# Designing a minibinder against a response regulator receiver protein

The target was a response regulator receiver protein from Alphaproteobacteria, and the sequence used may be one domain of it. The site comprised a strand, the helices on either side and nearby loops.

Target sequence: MPKQIGILIVEDDLKDQKFILRALNKADENLQIEIAKDAECALEVLKNGSNPRIIVTDLNMPGMGGRGLLDVLKSDDRFKNIPTIVLSTSENETDVDDSYSRKANAYMVKPDSVAGYQKVASLLNEFWLKEVKLPRASTN

Starting 75-residue binder: QEVSAEDLRKLFRVSAQLSERAHRKDGGRLEKLSPEEREKIKRLFREYKNKPVKNDGVTLYVSSSLVELAEELFN

The two are predicted to dock like this:
């Protein structure tokens, strides 16, 4: 059975993993989150049947990095239609332009505060929530 | 200058949907917007072309190619 995943987070920095994970759990405790520590692990997760609605990736990671991940994802018919958002510390115009030329769907800057991460998580979670009809809760 | 939290959320959501659509034809995933909402979104995309879109510590960048796609799809 395909597993419905909300967000696949690709991030090598443990501190940054913790910030985004905590913020997402606070936004929606029922959100299905997977974390991959680099692009190669992210690809293994996808090839093994995880079906995320969105992918959020850093640019600067060991191995092929976020740029390499974008290239692989967007050239593969299985994955190219999964929205892929860059979340990076860089505001360098070259990094932004390069990410969009590699078909990133959005470019966000890593916040410098817990409150900022909560707002990023709210934005990521809202994209997921817009695709779910909200039934009347009392009629289960 | 900062945008409202609501406008930032709308820009993020629409930019993700437009970018996904650029790779495939899938009209079912682009949310339906009123004429007023479409014009506001197009105006915001033009205003923030190659500029940071900011609200309260969150920063998003919109590419020029998304601006062009929004103009085409929201006619």
């Amino acid at each position: 059975m395909p597993k419905q995943i909300g967000i696949l987070i690709v991030e090598d920095d443990l501190k940054d993993q913790k910030f985004i994970l905590r913020a997402l759990n606070k936004a929606d405790e029922n959100l299905q989150i997977e974390i991959a520590k680099d692009a190669e692990c992210a690809l293994e997760v996808l090839k093994n049947g995880s079906n995320p609605r969105i992918i959020v990736t850093d640019l600067n990671m060991p191995g092929m990095g976020g740029r390499g991940l974008l290239d692989v994802l967007k050239s593969d018919d299985r994955f190219k239609n999964i929205p892929t958002i860059v979340l990076s510390t860089s505001e360098n115009e070259t990094d932004v332009d390069d990410s969009y030329s590699r078909k990133a769907n959005a470019y966000m800057v890593k916040p410098d505060s817990v409150a900022g991460y909560q707002k990023v998580a709210s934005l990521l979670n809202e994209f997921w929530l817009k695709e779910v009809k909200l039934p009347r809760a009392s009629t289960n | 200058q900062e945008v409202s939290a609501e406008d930032l959320r709308k820009l993020f959501r629409v930019s993700a949907q437009l970018s996904e659509r650029a790779h495939r034809k899938d009209g079912g995933r682009l949310e339906k917007l009123s004429p007023e909402e479409r014009e506001k979104i197009k105006r915001l995309f033009r205003e923030y072309k190659n500029k940071p879109v900011k609200n309260d510590g969150v920063t998003l960048y919109v590419s020029s190619s998304l601006v062009e796609l929004a103009e085409e799809l929201f006619n």

The binder's first helix lay against the target's Leu123 and Phe127, while its second strand paired with the target's Tyr107 and Val109. All structures and binding effects here were computed, not measured. Each variant was built on the baseline, the best design up to that point, and compared with it.

## The paired strand and the first helix

The first swap was leucine 60 to valine in the binder's second strand, where leucine grazed the target's Ala106, Tyr107 and Met108. It was predicted to be harmful. Valine packed against Met108 alone, so its shorter side chain may have filled the space less well.

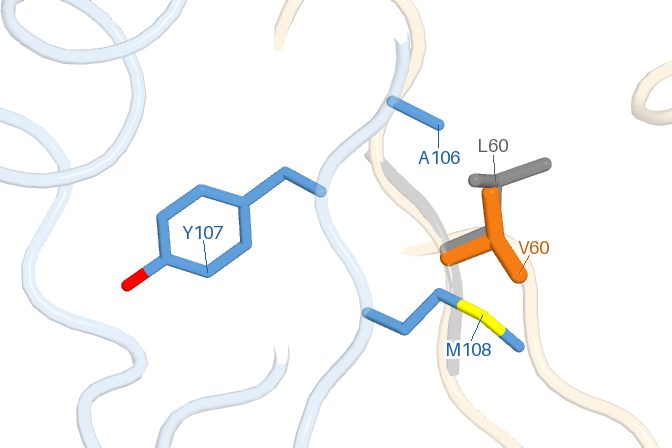
Leucine 60 to valine near the target's Ala106, Tyr107 and Met108, with the old side chain gray, the new one orange and target residues blue. Throughout, dashed lines are the polar contacts of just the one model drawn; some don't hold up in repeat predictions, and the text doesn't count them.

Serine 19 to arginine came with glutamate 20 to leucine, both in the first helix. The serine had hydrogen-bonded to the target's Asn105 and the backbone of Ala104; the glutamate had brushed Asn81, Pro83 and Asn105. The calculation strongly disfavored the pair and found no reliable binding arrangement. Arginine may have crowded a close polar contact, but the two effects could not be separated here.

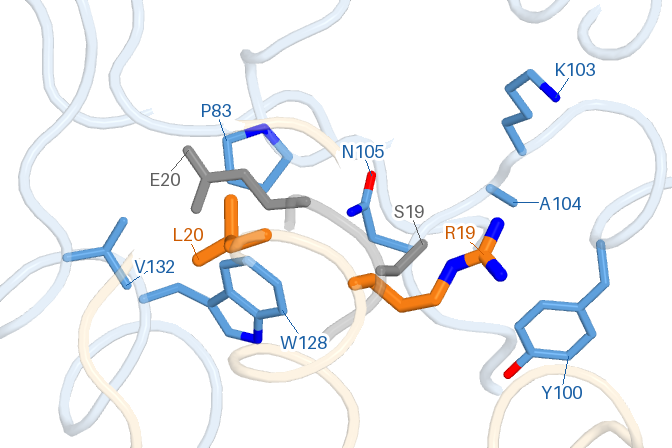
Serine 19 to arginine and glutamate 20 to leucine, with target residues including Ala104, Asn105 and Trp128.

Another variant combined asparagine 55 to glutamine, at a first-strand position without lasting target contact, and leucine 60 to aspartate, beside the target's Ala106 to Met108. By the model, it was far less likely to bind. Its placement was uncertain. A charge next to nonpolar Met108 could be costly, although neither swap was tried alone.

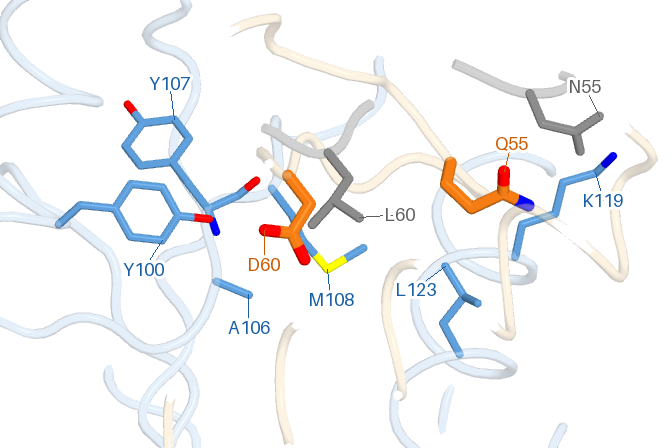
Leucine 60 to aspartate and asparagine 55 to glutamine, laid onto the earlier design's pose near the target's Ala106, Tyr107 and Met108.

Leucine 60 to glutamine altered the same light contact with the target's strand. This swap was expected to reduce affinity. Glutamine packed on Met108, but the binder shifted: its first helix gained contacts with the target's Lys103, Trp128 and Val132, while its Leu8 and Arg9 left the target's Leu123. Leucine's size and nonpolar character together probably helped seat the binder.

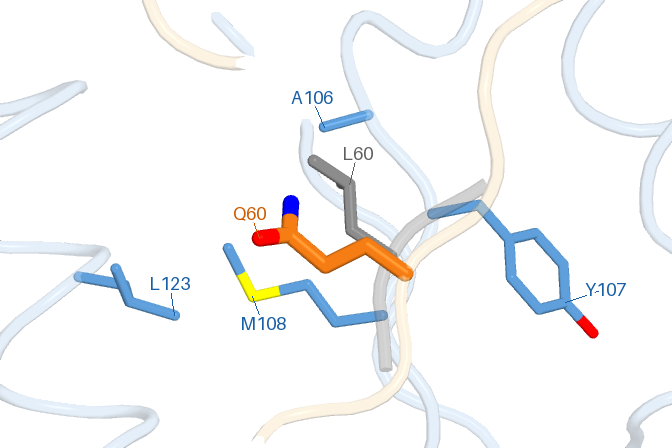
Leucine 60 to glutamine beside the target's Ala106, Tyr107, Met108 and Leu123.

Serine 19 to arginine, at the contact with the target's Ala104 and Asn105, was next joined by tyrosine 61 to proline. The tyrosine had packed on the target's Val96, Tyr107 and Val109, hydrogen-bonded to Glu91, and used its backbone to bond with Tyr100 and Tyr107. The variant was predicted to destabilize the complex severely. No dependable pose emerged. Proline lacks the backbone NH used in strand pairing, though the arginine could also have been responsible.

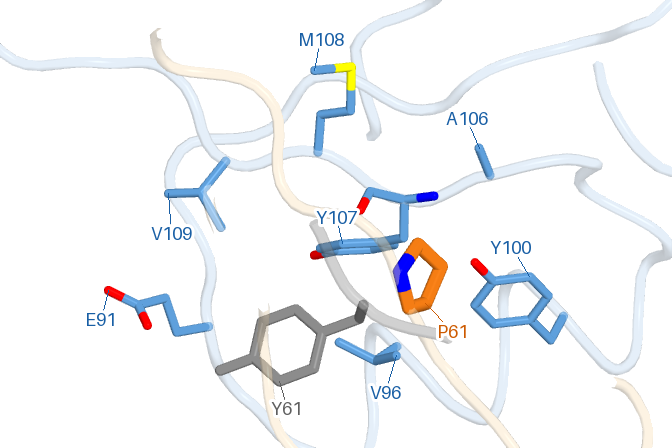
Tyrosine 61 to proline, laid onto the earlier design's pose near the target's Glu91, Val96, Tyr107 and Val109.

## The helix face and the charged flanks

Alanine 16 to serine and glutamate 20 to leucine changed neighboring turns of the first helix. Alanine had rested on the target's Phe127, and glutamate had only skimmed Asn81, Pro83 and Asn105. Together the swaps were expected to enhance affinity greatly, and both entered the baseline.

Both new side chains packed on the target's Phe127 and Trp128; serine also hydrogen-bonded to Trp128, and leucine reached Val132. The binder's Phe12 traded the target's Ala106 for Trp128, and its Arg13 gained a salt bridge to the target's Glu131. Covering this aromatic patch while satisfying tryptophan's polar NH plausibly explained the gain, though neither swap could be credited alone.

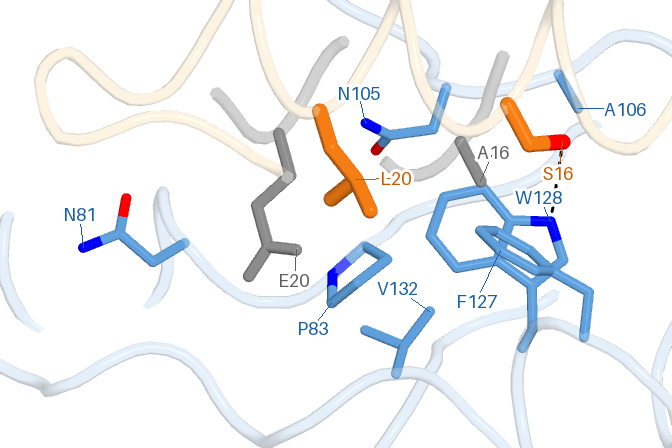
Alanine 16 to serine and glutamate 20 to leucine near the target's Phe127, Trp128 and Val132.

Arginine 13 to glycine was paired with lysine 54 to methionine. The arginine had lain on the target's Phe127 and paired with Glu131, while the lysine, in the first strand, just reached Glu91. The prediction was that this would be very harmful, and the model could not place the binder with confidence. Two positive charges near acidic partners had gone, and glycine may also have loosened the helix.

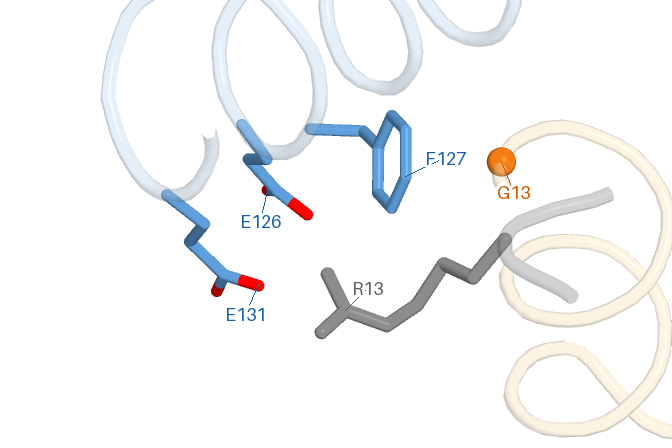
Arginine 13 to glycine beside the target's Glu126, Phe127 and Glu131.

In the loop between the binder's strands, aspartate 56 to isoleucine accompanied glycine 57 to histidine. Aspartate had formed a salt bridge with the target's Lys119, and glycine had lightly touched Pro111 and Gly116. This variant was much less likely to bind, by the model. It had no trustworthy pose. Losing the charge pair, or the glycine that tight turns often need, might have accounted for that.

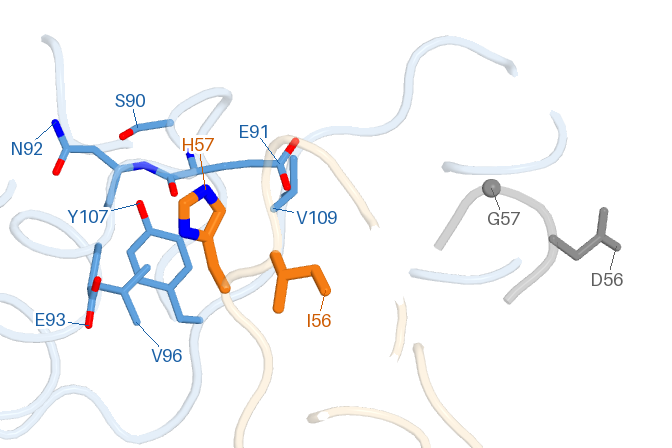
Aspartate 56 to isoleucine and glycine 57 to histidine, laid onto the earlier design's pose, with target residues including Glu91, Val96 and Val109.

Serine 15 to glutamine changed a helix position with no consistent target contact, and lysine 54 to arginine changed the residue grazing the target's Glu91. The calculation favored this variant, which became the baseline. Glutamine packed against and hydrogen-bonded to the target's Tyr100, and arginine formed a salt bridge with Glu91. Extra reach probably helped, but the two contributions remained unseparated.

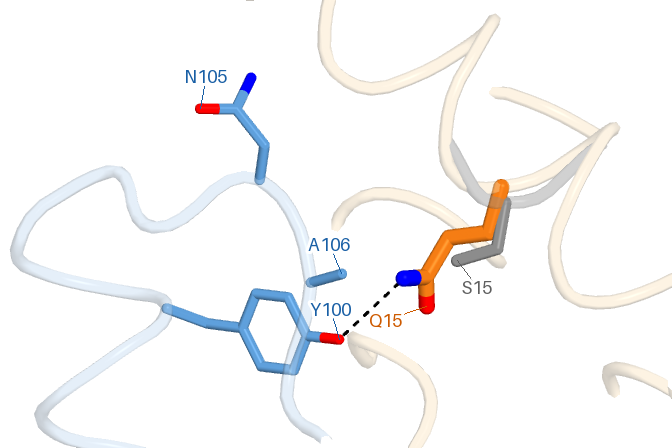
Serine 15 to glutamine near the target's Tyr100, Asn105 and Ala106.

Aspartate 56 to tyrosine replaced a residue that held the target's Lys119 through packing, a salt bridge and a backbone hydrogen bond. A large reduction in affinity was expected. Tyrosine made only glancing contact with Lys119, suggesting that a bulky neutral ring could not stand in for the compact negative group.

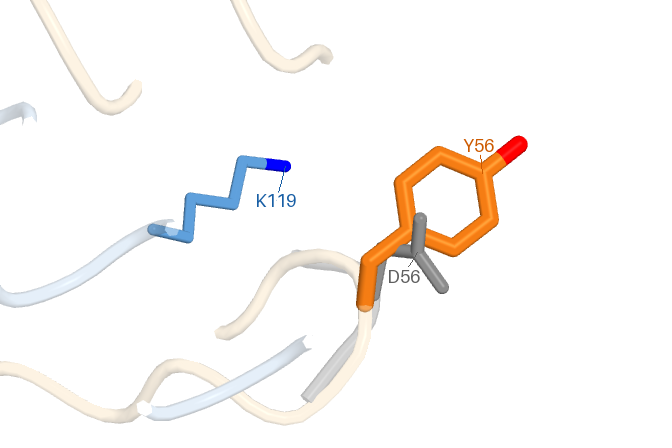
Aspartate 56 to tyrosine beside the target's Lys119.

## Around the paired strand and the loops

Serine 65 to glutamate fell in the third helix, where serine had no steady partner on the target. It was predicted to be harmless but offered no clear gain, so the baseline stayed. Glutamate found no partner either, presumably leaving the interface undisturbed.

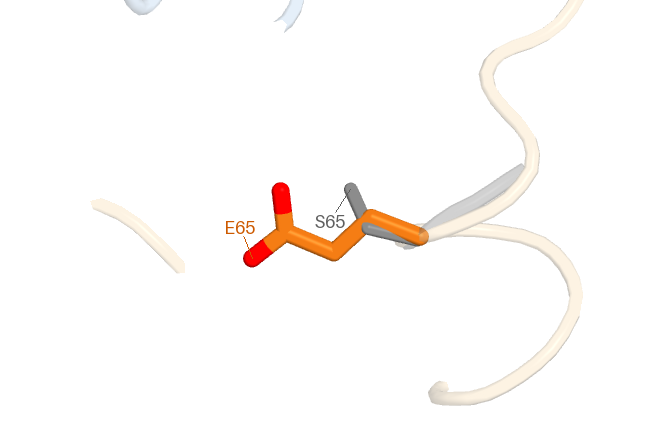
Serine 65 to glutamate, with no target residue close enough to draw.

Threonine 59 to serine and tyrosine 61 to phenylalanine both trimmed the second strand. Threonine had packed on and backbone-paired with the target's Val109; tyrosine had bonded to Glu91, Tyr100 and Tyr107 and packed on Val96 and its neighbors. The pair was predicted to destabilize the complex. Packing and backbone bonds survived, but phenylalanine could not hydrogen-bond to Glu91. That loss may have mattered, as may serine's weaker preference for strands.

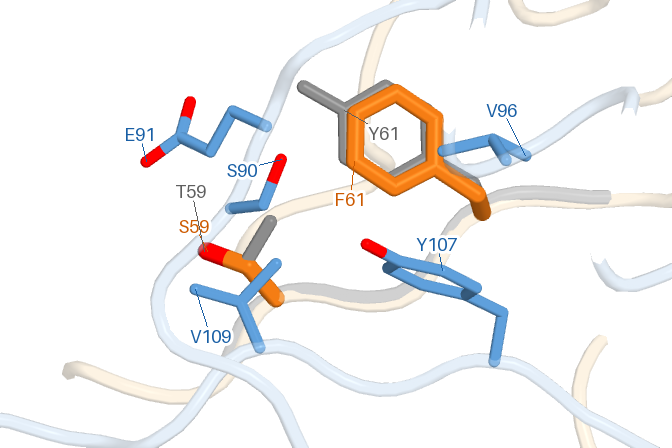
Threonine 59 to serine and tyrosine 61 to phenylalanine near the target's Glu91, Val96, Tyr107 and Val109.

Leucine 30 to isoleucine altered a binder loop residue with no regular target contact. The swap was predicted to be helpful and was carried forward. Isoleucine also stayed off the target, but the binder's Leu20 and Arg24 now packed on the target's Leu134, while its Gln15 lost the hydrogen bond to the target's Tyr100. The effect seemed indirect, and the contacts did not reveal its cause.

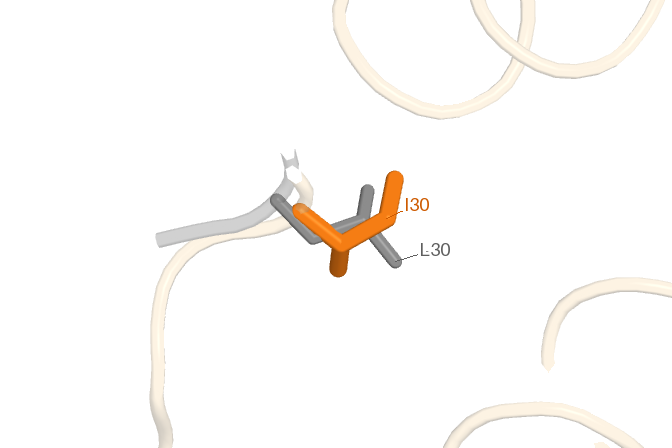
Leucine 30 to isoleucine, with no target residue near enough to be shown.

Arginine 21 to proline, at a helix position not engaging the target, came with aspartate 56 to glycine, at the salt bridge to the target's Lys119. The combination was strongly disfavored by the calculation. Glycine only brushed Gly116 and Lys119. Proline made no steady contact, but the binder's Gln15 and Ser19 lost their bonds to the target's Asn105 backbone. The missing charge, a distorted helix or both could have been to blame.

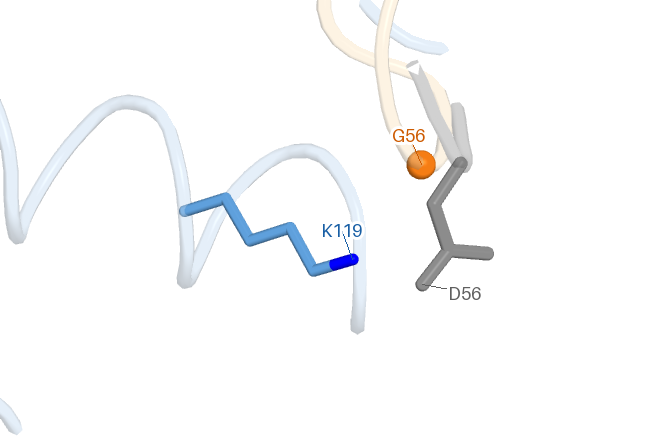
Aspartate 56 to glycine beside the target's Lys119.

## The first helix and the strand's aromatic position

Alanine 22 to leucine changed a helix residue without a steady target partner, alongside tyrosine 61 to histidine, at the ring contacting the target's Glu91, Val96, Tyr107 and Val109. Affinity was expected to fall sharply. Histidine kept the backbone bonds but lost Glu91 and Val109. Leucine stayed clear of the target, yet the binder's Leu20 left the target's Leu134, so the added bulk may have disturbed the helix.

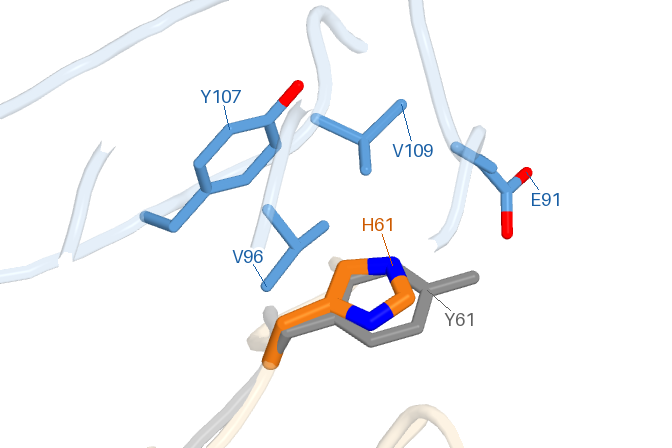
Tyrosine 61 to histidine near the target's Glu91, Val96, Tyr107 and Val109.

Tyrosine 61 to histidine, at that same cluster of contacts, was then combined with arginine 21 to proline, where arginine had no lasting target contact. This variant was predicted to be very harmful. Histidine retained the bond to the target's Glu91, and proline grazed Asn81. The binder's Gln15, His23 and Arg24 lost contacts with the target's Asn105, Lys103 and Asn81, respectively, consistent with proline disrupting the helix.

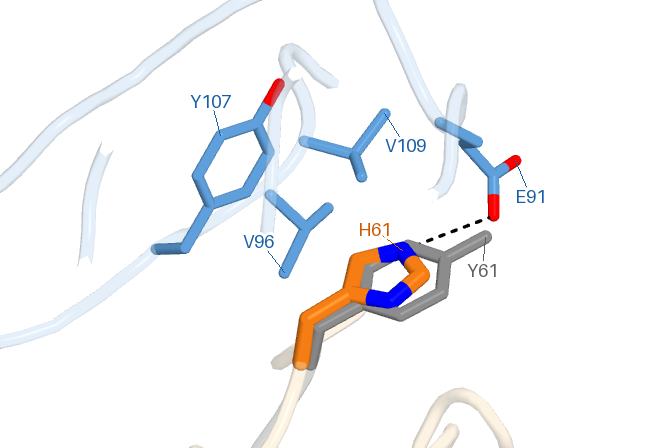
Tyrosine 61 to histidine, drawn with the target's Glu91, Val96, Tyr107 and Val109.

Serine 19 to arginine was tried alone, replacing a residue hydrogen-bonded to both the side chain and backbone of the target's Asn105. By the model, binding became far less likely. Arginine bonded instead to the backbones of Tyr100 and Ala104. The binder's Arg13, Ser16 and Leu20 lost, respectively, the salt bridge to the target's Glu131, the hydrogen bond to Trp128 and packing on Leu134. The long side chain probably displaced the helix, and may have done so in the earlier pairs too.

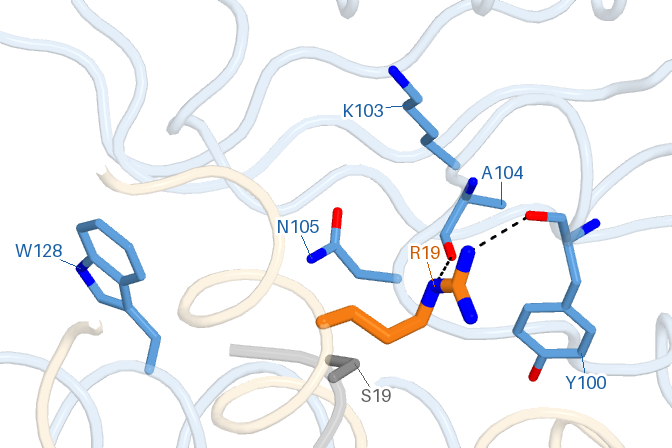
Serine 19 to arginine near the target's Tyr100, Ala104, Asn105 and Trp128.

Serine 19 to asparagine, at the bonds to the target's Asn105, went with tyrosine 61 to histidine, at the ring between the target's Glu91 and Tyr107. The pair was predicted to destabilize the complex greatly. Asparagine still bonded to the target's Asn105 side chain, but its backbone partner became Ala104, and histidine lost the Glu91 hydrogen bond. The binder's Leu20 again left the target's Leu134, hinting that even modest growth at position 19 moved the helix.

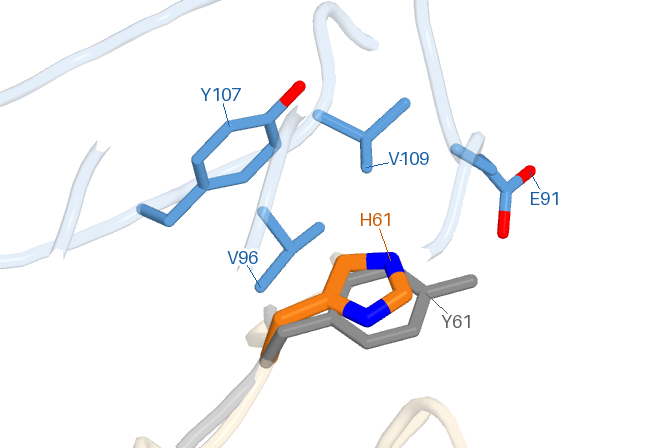
Tyrosine 61 to histidine among the target's Glu91, Val96, Tyr107 and Val109.

Tyrosine 61 to histidine was also made by itself, replacing the ring that bonded to the target's Glu91 and packed on Val96, Tyr107 and Val109. The calculation neither favored nor disfavored it, and the baseline stood. Histidine gave up packing on Glu91 and Val109 but preserved the hydrogen bonds, which apparently sufficed. The large predicted losses in the histidine pairs therefore probably arose from the accompanying helix swaps, alone or in combination with histidine.

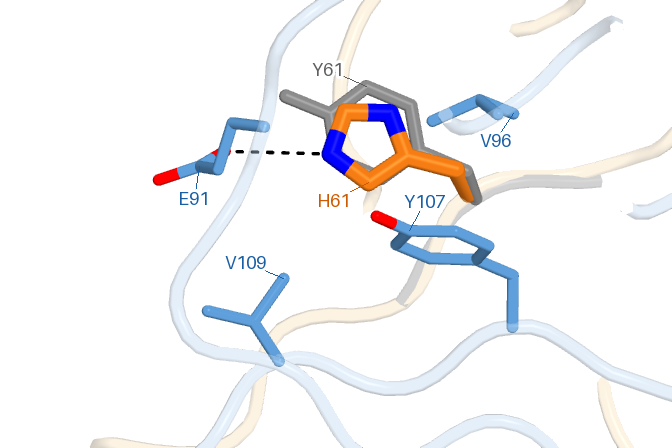
Tyrosine 61 to histidine beside the target's Glu91, Val96, Tyr107 and Val109.

## What the target wants from a binder

The best design carried serine 15 to glutamine, alanine 16 to serine, glutamate 20 to leucine, leucine 30 to isoleucine and lysine 54 to arginine. It was predicted to bind far better than the start, with a confidently modelled interface.

Best design: QEVSAEDLRKLFRVQSQLSLRAHRKDGGRIEKLSPEEREKIKRLFREYKNKPVRNDGVTLYVSSSLVELAEELFN

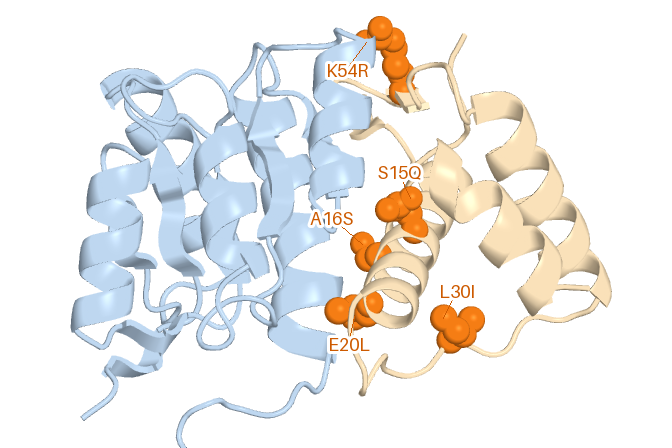
The whole final complex, with the target pale blue, the binder pale orange and side chains that differ from the start as orange spheres.

The predictions favored a helix covering the target's Met108, Leu123, Phe127, Trp128 and Leu134, using nonpolar Leu8, Phe12 and Leu20 around a small hydrogen-bonding Ser16. They also favored the binder's Gln15 reaching the target's Tyr100 and a small serine at binder position 19 against the target's Asn105. Isoleucine was preferred at binder position 30, for unclear reasons.

Along the binder's strand, they favored intact backbone pairing at positions 59 and 61, leucine at 60, and a ring at 61 able to hydrogen-bond to the target's Glu91. Around the edges, the preferred design matched charges: the binder's Arg9, Arg13, Arg54 and Asp56 met the target's Glu126, Glu131, Glu91 and Lys119, respectively.

The calculations argued most directly against arginine at binder position 19, tyrosine at 56, and valine or glutamine at 60. Paired swaps also cautioned against proline in the helix or strand, added bulk at 22, and stripping charges from the interface's edges.